Researcher: The starting design is an antibody Fv against isoform 3 of Centromere protein S.

Target: MEEEAETEEQQRFSYQQRLKAAVHYTVGCLCEEVALDKEMQFSKQTIAAISELTFRQCENFAKDLEMFASICRKRQE

Starting design: VH: QVQLVQSGAEVKKPGASVKVSCKASGYTIGRYDHNWMRQAPGQGLEWMGWIDIEEGKITYADKFQGRVTFTLDTSISTAYMELSRLRSDDTAVYYCARMKGFFNILEYWGQGTLVTVSS VL: DVVMTQSPLSLPVTLGQPASISCRSSQSLLDSNGLLRLHWYLQKPGQSPQLLIYLAQFRASGVPDRFSGSGSGTDFTLKISRVEAEDVGVYYCMQAVQTPPTFGQGTKLEIK

Computed backbone of the complex, before any changes:
Amino acid sequence: MEEEAETEEQQRFSYQQRLKAAVHYTVGCLCEEVALDKEMQFSKQTIAAISELTFRQCENFAKDLEMFASICRKRQE
Amino acid sequence: QVQLVQSGAEVKKPGASVKVSCKASGYTIGRYDHNWMRQAPGQGLEWMGWIDIEEGKITYADKFQGRVTFTLDTSISTAYMELSRLRSDDTAVYYCARMKGFFNILEYWGQGTLVTVSS
Amino acid sequence: DVVMTQSPLSLPVTLGQPASISCRSSQSLLDSNGLLRLHWYLQKPGQSPQLLIYLAQFRASGVPDRFSGSGSGTDFTLKISRVEAEDVGVYYCMQAVQTPPTFGQGTKLEIK
């Protein structure tokens, strides 16, 4: 199989996938810590749901910051 | 510190059974899935099955169905794997491993238990 | 079952040189959350396997940064930027997207 240089789109997708994996792993670890402290168990399904919601909220926040930055840049120009 | 310490090497005759123990320290054994693997001499890793804590369910690899039993004794923090009707091709090092319940990562492994089956 | 194929099966390397190990799966290892469920383990001589890389690209605790993982879908690569004597052993990839989890055949890394 030929090796091809990654495009900018492929690099962005890889970065997004990496970020999502990091969030899911971190949330999973935190859920395990909470479960230990509270003497309870989280289902794998619940951990996945919390992780996905967390990632989506982080995405939404980042999009809002980009929008505010764009507005501020336009006002200065 | 998380540790898994397995029972010592065993020599068995064909047709016998072996029960390998895997004692956990540094965590509550009943909160994590535990896997069993084996490795025949000079060969790769072979998954034997796991205890899925979330479902309260034990899954055995098809090859071992009917011959292997996993148990968990939380009072002494020990997991067990028992393999019956041993054959010479069951000679292998047997490993227990603690799996992180999400992503199925085999995070911590026992040191291995050599089981030799010879006539 | 998902078949995992490693290449090469034997990898003699000169100390200080890079090494690269390939792992290919018969099906995509992307789970329903978009995560690549591929893990790498190193079994040093006389030892049990130890976790090296999880989720295709993340180093386990204590793993030196000369180790890196990458890949997508069905093709995955483990790289060592500069091989050291302590890196000798057998490297296994494992898919964890479907039950039963399955391992590649192993790649034996040794110093020439």

How does it sit?

Modeller: All structures and outcomes here are computed, with no experimental test behind them. Numbering runs sequentially along each chain. The Fv lies against a mostly helical surface, where VH Asp33 and Lys100 form salt bridges with target Lys44 and Glu32, respectively. VH Phe103 rests against target His24 and Tyr25, while VL follows the target helix from Gln17 to Tyr25.

Researcher: With that as the parent sequence, what does VH Arg31Phe + Asp52Ser + Glu54Trp do?

Modeller: It ranks far worse. In the parent sequence, VH Arg31 hydrogen-bonds to the backbone of target Ala35 and Met40, and VH Glu54 to that of target Lys44, which VH Asp52 grazes. The variant has no reliable pose. Losing polar partners may matter, but no single swap can be blamed.

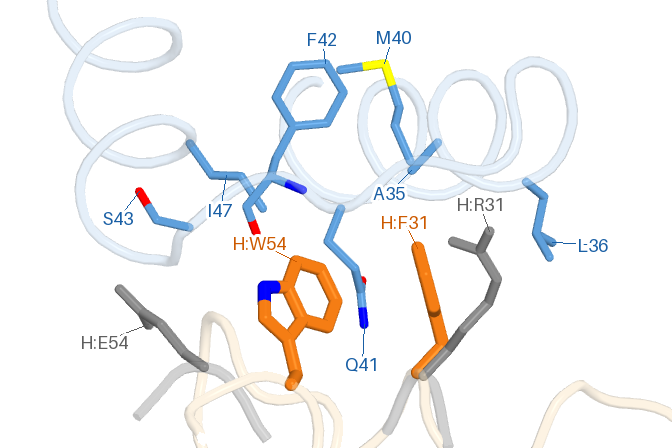
VH Glu54Trp and Arg31Phe overlaid on the parent pose, with old side chains gray, new ones orange, and target residues including Ala35, Met40 and Ser43 blue. The close-ups each come from a single predicted structure, whose polar contacts are dashed; the text follows the consensus of the predictions, so the two can differ.

Researcher: And VH Arg31Leu alone?

Modeller: Predicted binding is weaker. The new placement is uncertain, but leucine's side chain cannot donate hydrogen bonds, which suggests that arginine offers more than its packing against target Leu36 and Glu39.

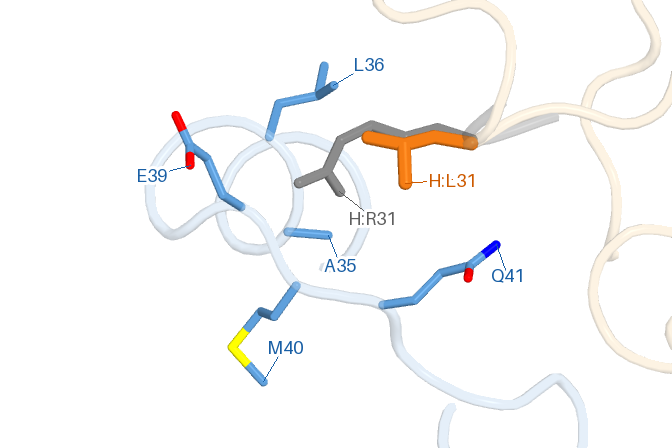
VH Arg31Leu beside target Ala35, Leu36, Glu39 and Met40.

Researcher: What about VL Asn33Trp?

Modeller: Computed binding goes down sharply. VL Asn33 lies against target His24, and its backbone hydrogen-bonds to target Lys20. The bulky indole may not fit there, though no dependable pose confirms that.

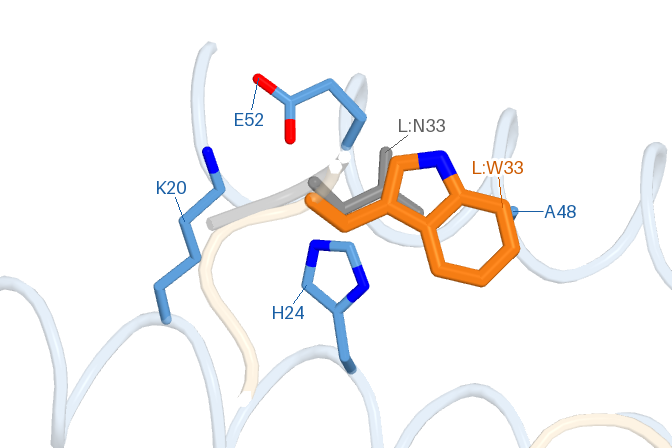
VL Asn33Trp among target Lys20, His24, Ala48 and Glu52.

Researcher: VL Leu36Gln?

Modeller: That is expected to hurt greatly. The leucine only brushes target Gln17, and the variant cannot be placed reliably, so the contacts leave this unexplained.

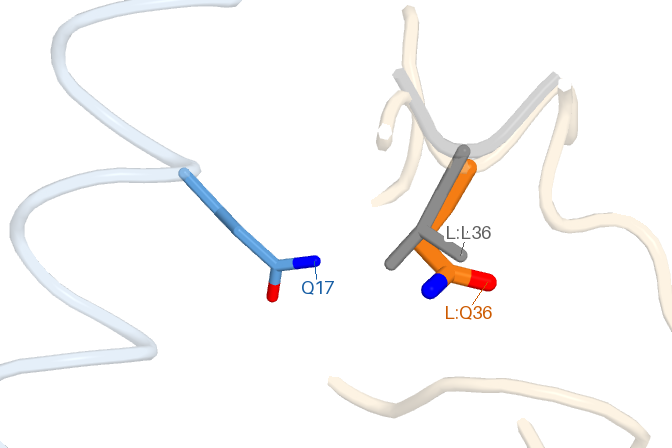
VL Leu36Gln near target Gln17.

Researcher: How does VL Leu35Asn fare?

Modeller: It ranks worse. The leucine packs against target Ala21 and His24. A smaller, polar asparagine probably covers that patch less well, although its own contacts are unresolved.

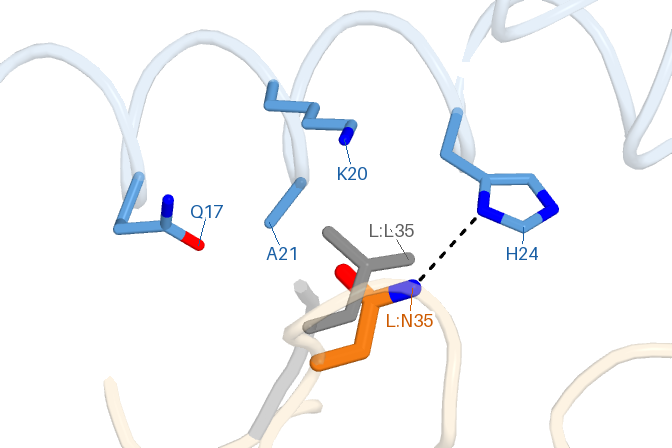
VL Leu35Asn facing target Lys20, Ala21 and His24.

Researcher: And VH Phe102Thr?

Modeller: The swap is computed to be unfavorable. The phenyl ring meets target Ile47, a hydrophobic contact that threonine may be too short to keep. The variant's pose is unsettled.

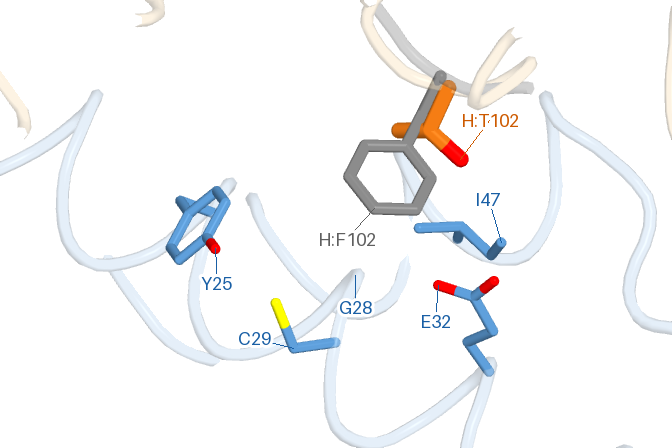
VH Phe102Thr with target Tyr25, Gly28, Glu32 and Ile47.

Researcher: What happens with VL Gly34Pro?

Modeller: Predicted binding is much weaker. The glycine makes a backbone hydrogen bond to target Gln17. Proline lacks an amide hydrogen and restricts the backbone, so it may disrupt that bond or the loop's shape. No trustworthy pose emerges.

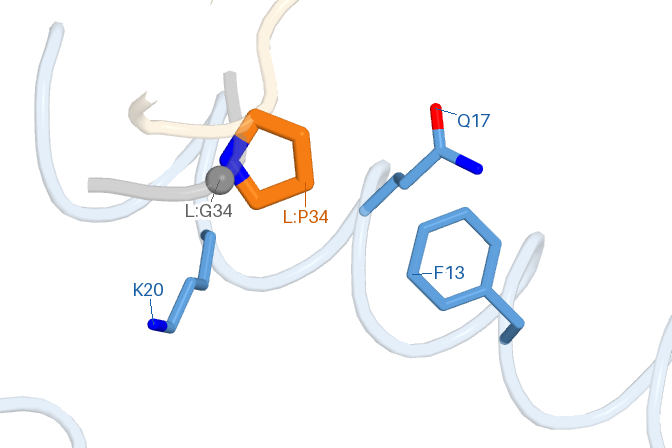
VL Gly34Pro near target Phe13, Gln17 and Lys20.

Researcher: And with VL Phe58Asn?

Modeller: Computed binding goes up, and this variant becomes the parent sequence. Ring packing against target Arg18, Ala21 and Ala22 gives way to a hydrogen bond with the Arg18 backbone. Elsewhere, VH Arg31 and Glu107 gain hydrogen bonds to target Gln41 and Tyr25, respectively, and VL Leu55 meets target Ala21. The smaller residue may let the whole Fv settle differently.

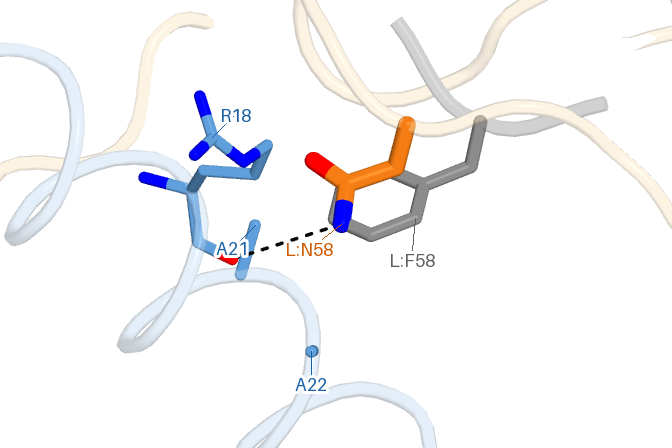
VL Phe58Asn beside target Arg18, Ala21 and Ala22.

Researcher: What of VH Glu107Arg + VL Leu30Met + VL Leu35Ile?

Modeller: Together they rank far worse. Beforehand, VH Glu107 bonds to target Tyr25, VL Leu30 skims target Gln17, and VL Leu35 covers target Lys20, Ala21 and His24. Charge reversal or altered branching could be responsible, but the swaps are not separated and the new arrangement is unclear.

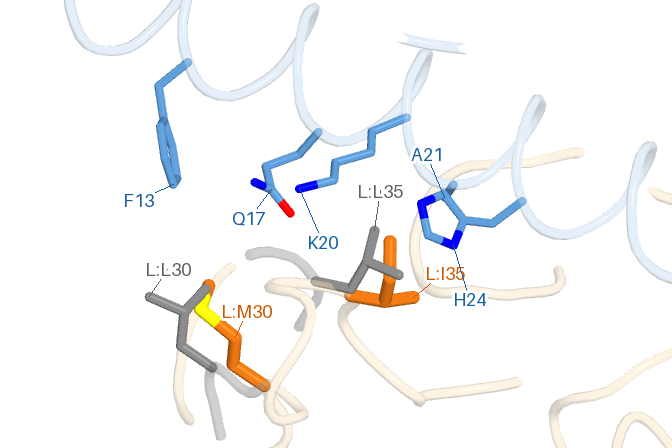
VL Leu35Ile and Leu30Met with target Gln17, Lys20, Ala21 and His24.

Researcher: VH Arg31Tyr + VL Tyr54Asn + VL Leu55Phe?

Modeller: This set is computed to be strongly unfavorable. It puts at risk the arginine's hydrogen bonds to target Met40 and Gln41, the tyrosine's packing with target Tyr25, and the leucine's with target Ala21. Without a credible pose, which contacts survive is unknown.

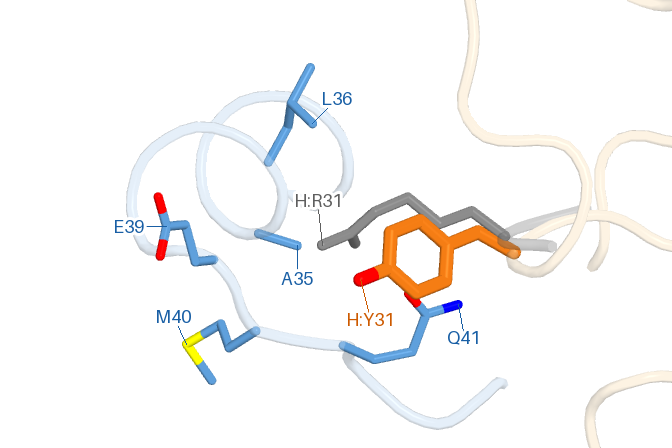
VH Arg31Tyr overlaid on the parent pose, near target Leu36, Met40 and Gln41.

Researcher: How about VL Gly34Ala + Ala60Tyr + Pro101Phe?

Modeller: Predicted binding is stronger, so all three carry forward. VL Ala34 keeps the backbone bond to target Gln17, VL Tyr60 just reaches target Tyr25, and VL position 101 has no steady target contact before or after. VH Glu54 loses a salt bridge to target Lys44, and VH Glu107 its bond to target Tyr25. These contacts do not account for the gain.

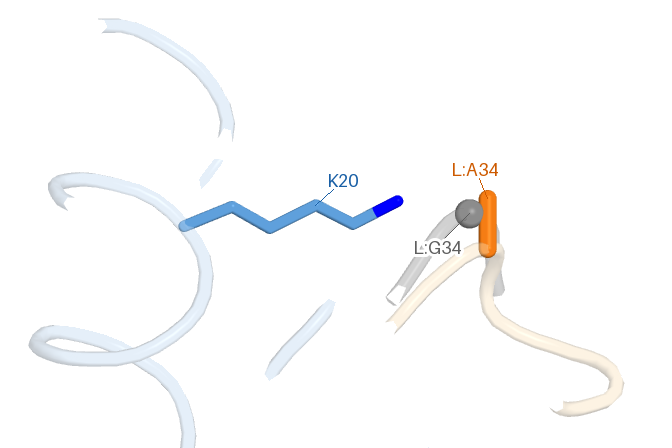
VL Gly34Ala beside target Lys20.

Researcher: And VH Phe103Ile?

Modeller: It ranks better and joins the parent sequence. Phenylalanine packs against target His24 and Tyr25, whereas isoleucine only grazes the latter. However, new packing appears between VH Tyr32 and target Glu32, VL Asn33 and target Glu52, and VL Asn58 and target Arg18. Less bulk here may let other loops approach.

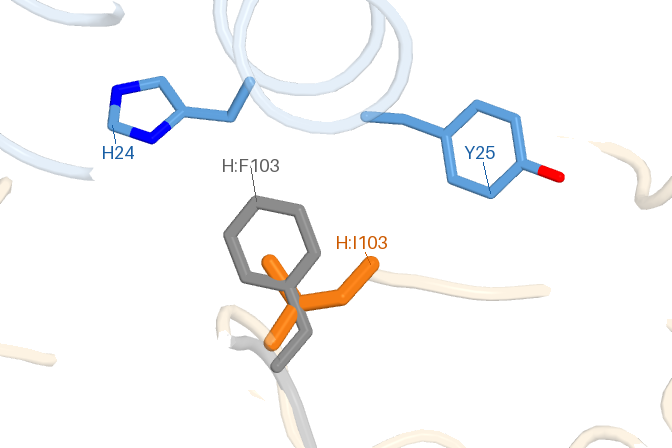
VH Phe103Ile next to target His24 and Tyr25.

Researcher: What does VH Gly101Ser + VL Asn33Leu + VL Tyr60Phe do?

Modeller: Computed binding is essentially unchanged, so the parent sequence stays. VH Ser101 and VL Phe60 turn glancing contacts into packing with target Lys44 and Tyr25, respectively. VL Leu33 keeps asparagine's contacts and adds target Ala48. VH Tyr32 loses target Glu32, perhaps offsetting those additions.

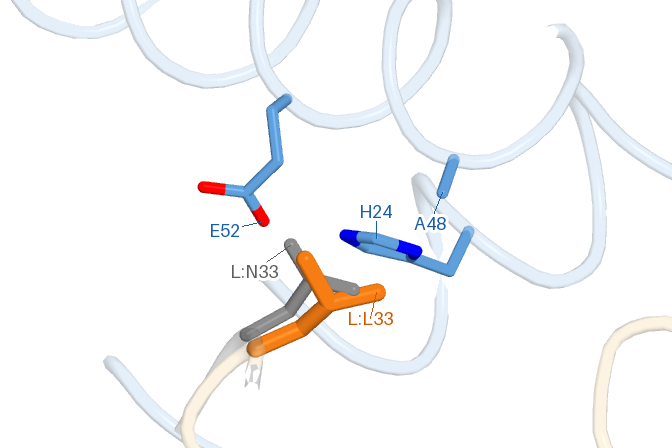
VL Asn33Leu among target His24, Ala48 and Glu52.

Researcher: VH Ile103Asp + VL Leu35Phe + VL Gln57Ser?

Modeller: That combination is expected to hurt badly. VH Asp103 gains a hydrogen bond to target His24, and VL Phe35 keeps leucine's partners, but the shorter VL Ser57 loses glutamine's bonds to target Ser14. The VL Asn33 backbone bond to target Lys20 also goes. Those losses, or the cost of partly burying a charge, may outweigh the new bond.

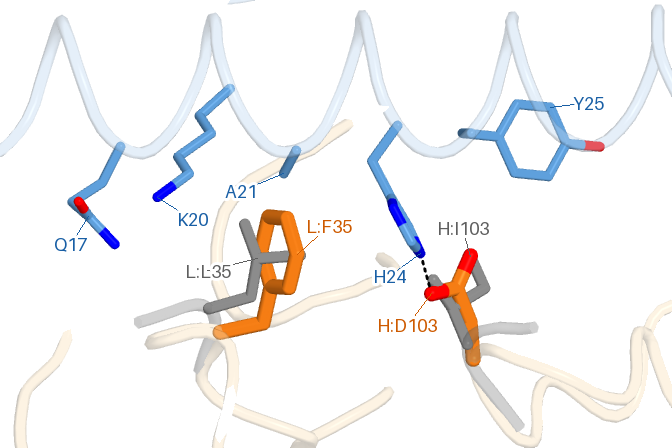
VL Leu35Phe and VH Ile103Asp with target Lys20, Ala21, His24 and Tyr25.

Researcher: And VH Phe102Tyr + VL Asn58Phe + VL Tyr60Phe?

Modeller: Predicted binding is far weaker. VH Tyr102 keeps target Ile47 but leaves target Tyr25, Gly28 and Glu32 for Lys44, Ala48 and a hydrogen bond to His24. VL Phe58 trades the bond to target Arg18 for packing, and VL Phe60 still scarcely meets target Tyr25. VL Asn33 and Leu35 both lose contacts with target Lys20. The hydroxyl may redirect the ring, though its effect is not isolated.

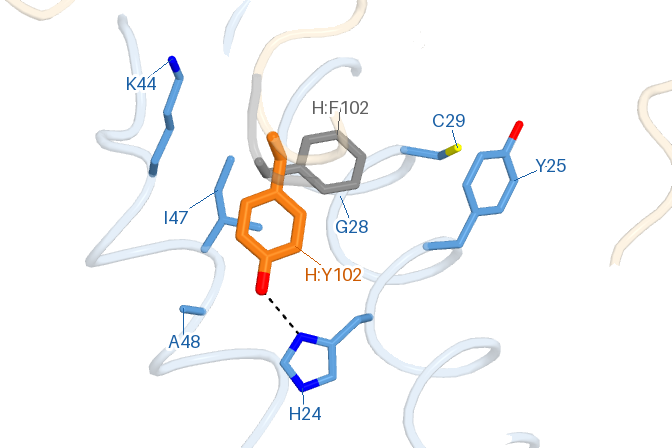
VH Phe102Tyr amid target His24, Tyr25, Lys44 and Ile47.

Researcher: Which design is best overall?

Modeller: The one carrying VH Phe103Ile with VL Gly34Ala + Phe58Asn + Ala60Tyr + Pro101Phe. It ranks far better than the start, and its interface is predicted with confidence.

Its sequence: VH: QVQLVQSGAEVKKPGASVKVSCKASGYTIGRYDHNWMRQAPGQGLEWMGWIDIEEGKITYADKFQGRVTFTLDTSISTAYMELSRLRSDDTAVYYCARMKGFINILEYWGQGTLVTVSS VL: DVVMTQSPLSLPVTLGQPASISCRSSQSLLDSNALLRLHWYLQKPGQSPQLLIYLAQNRYSGVPDRFSGSGSGTDFTLKISRVEAEDVGVYYCMQAVQTPFTFGQGTKLEIK

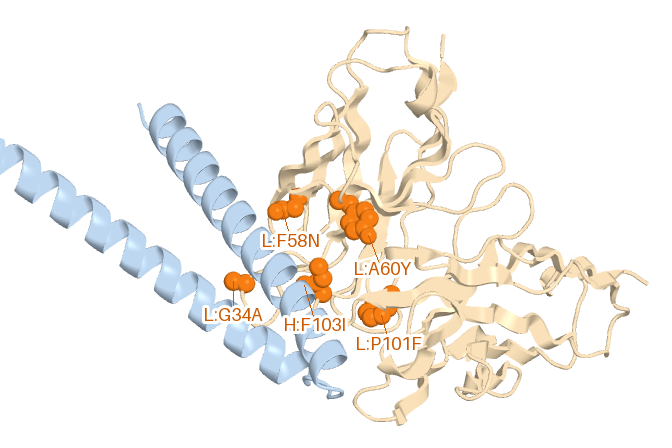
The whole final complex, with the target pale blue, the binder pale orange, and side chains that differ from the start as orange spheres.

Researcher: So what does this target want from a binder?

Modeller: The predictions favor a hydrophobic center with polar anchors. VH Phe102 covers target Tyr25 and Ile47, and VL Leu35 covers target Ala21 and His24. VH Arg31 bonds to the target backbone, acidic VH Asp33 and Asp52 pair with target Lys44, and VH Lys100 pairs with target Glu32. VL Gln57 reaches target Ser14.

They also prefer asparagine at VL 58 and isoleucine at VH 103 over phenylalanine, so more local packing is not always better. Glycine or alanine suits VL 34. The single swaps argue against proline there, tryptophan at VL 33, leucine at VH 31, and polar replacements for VH Phe102, VL Leu35 or VL Leu36.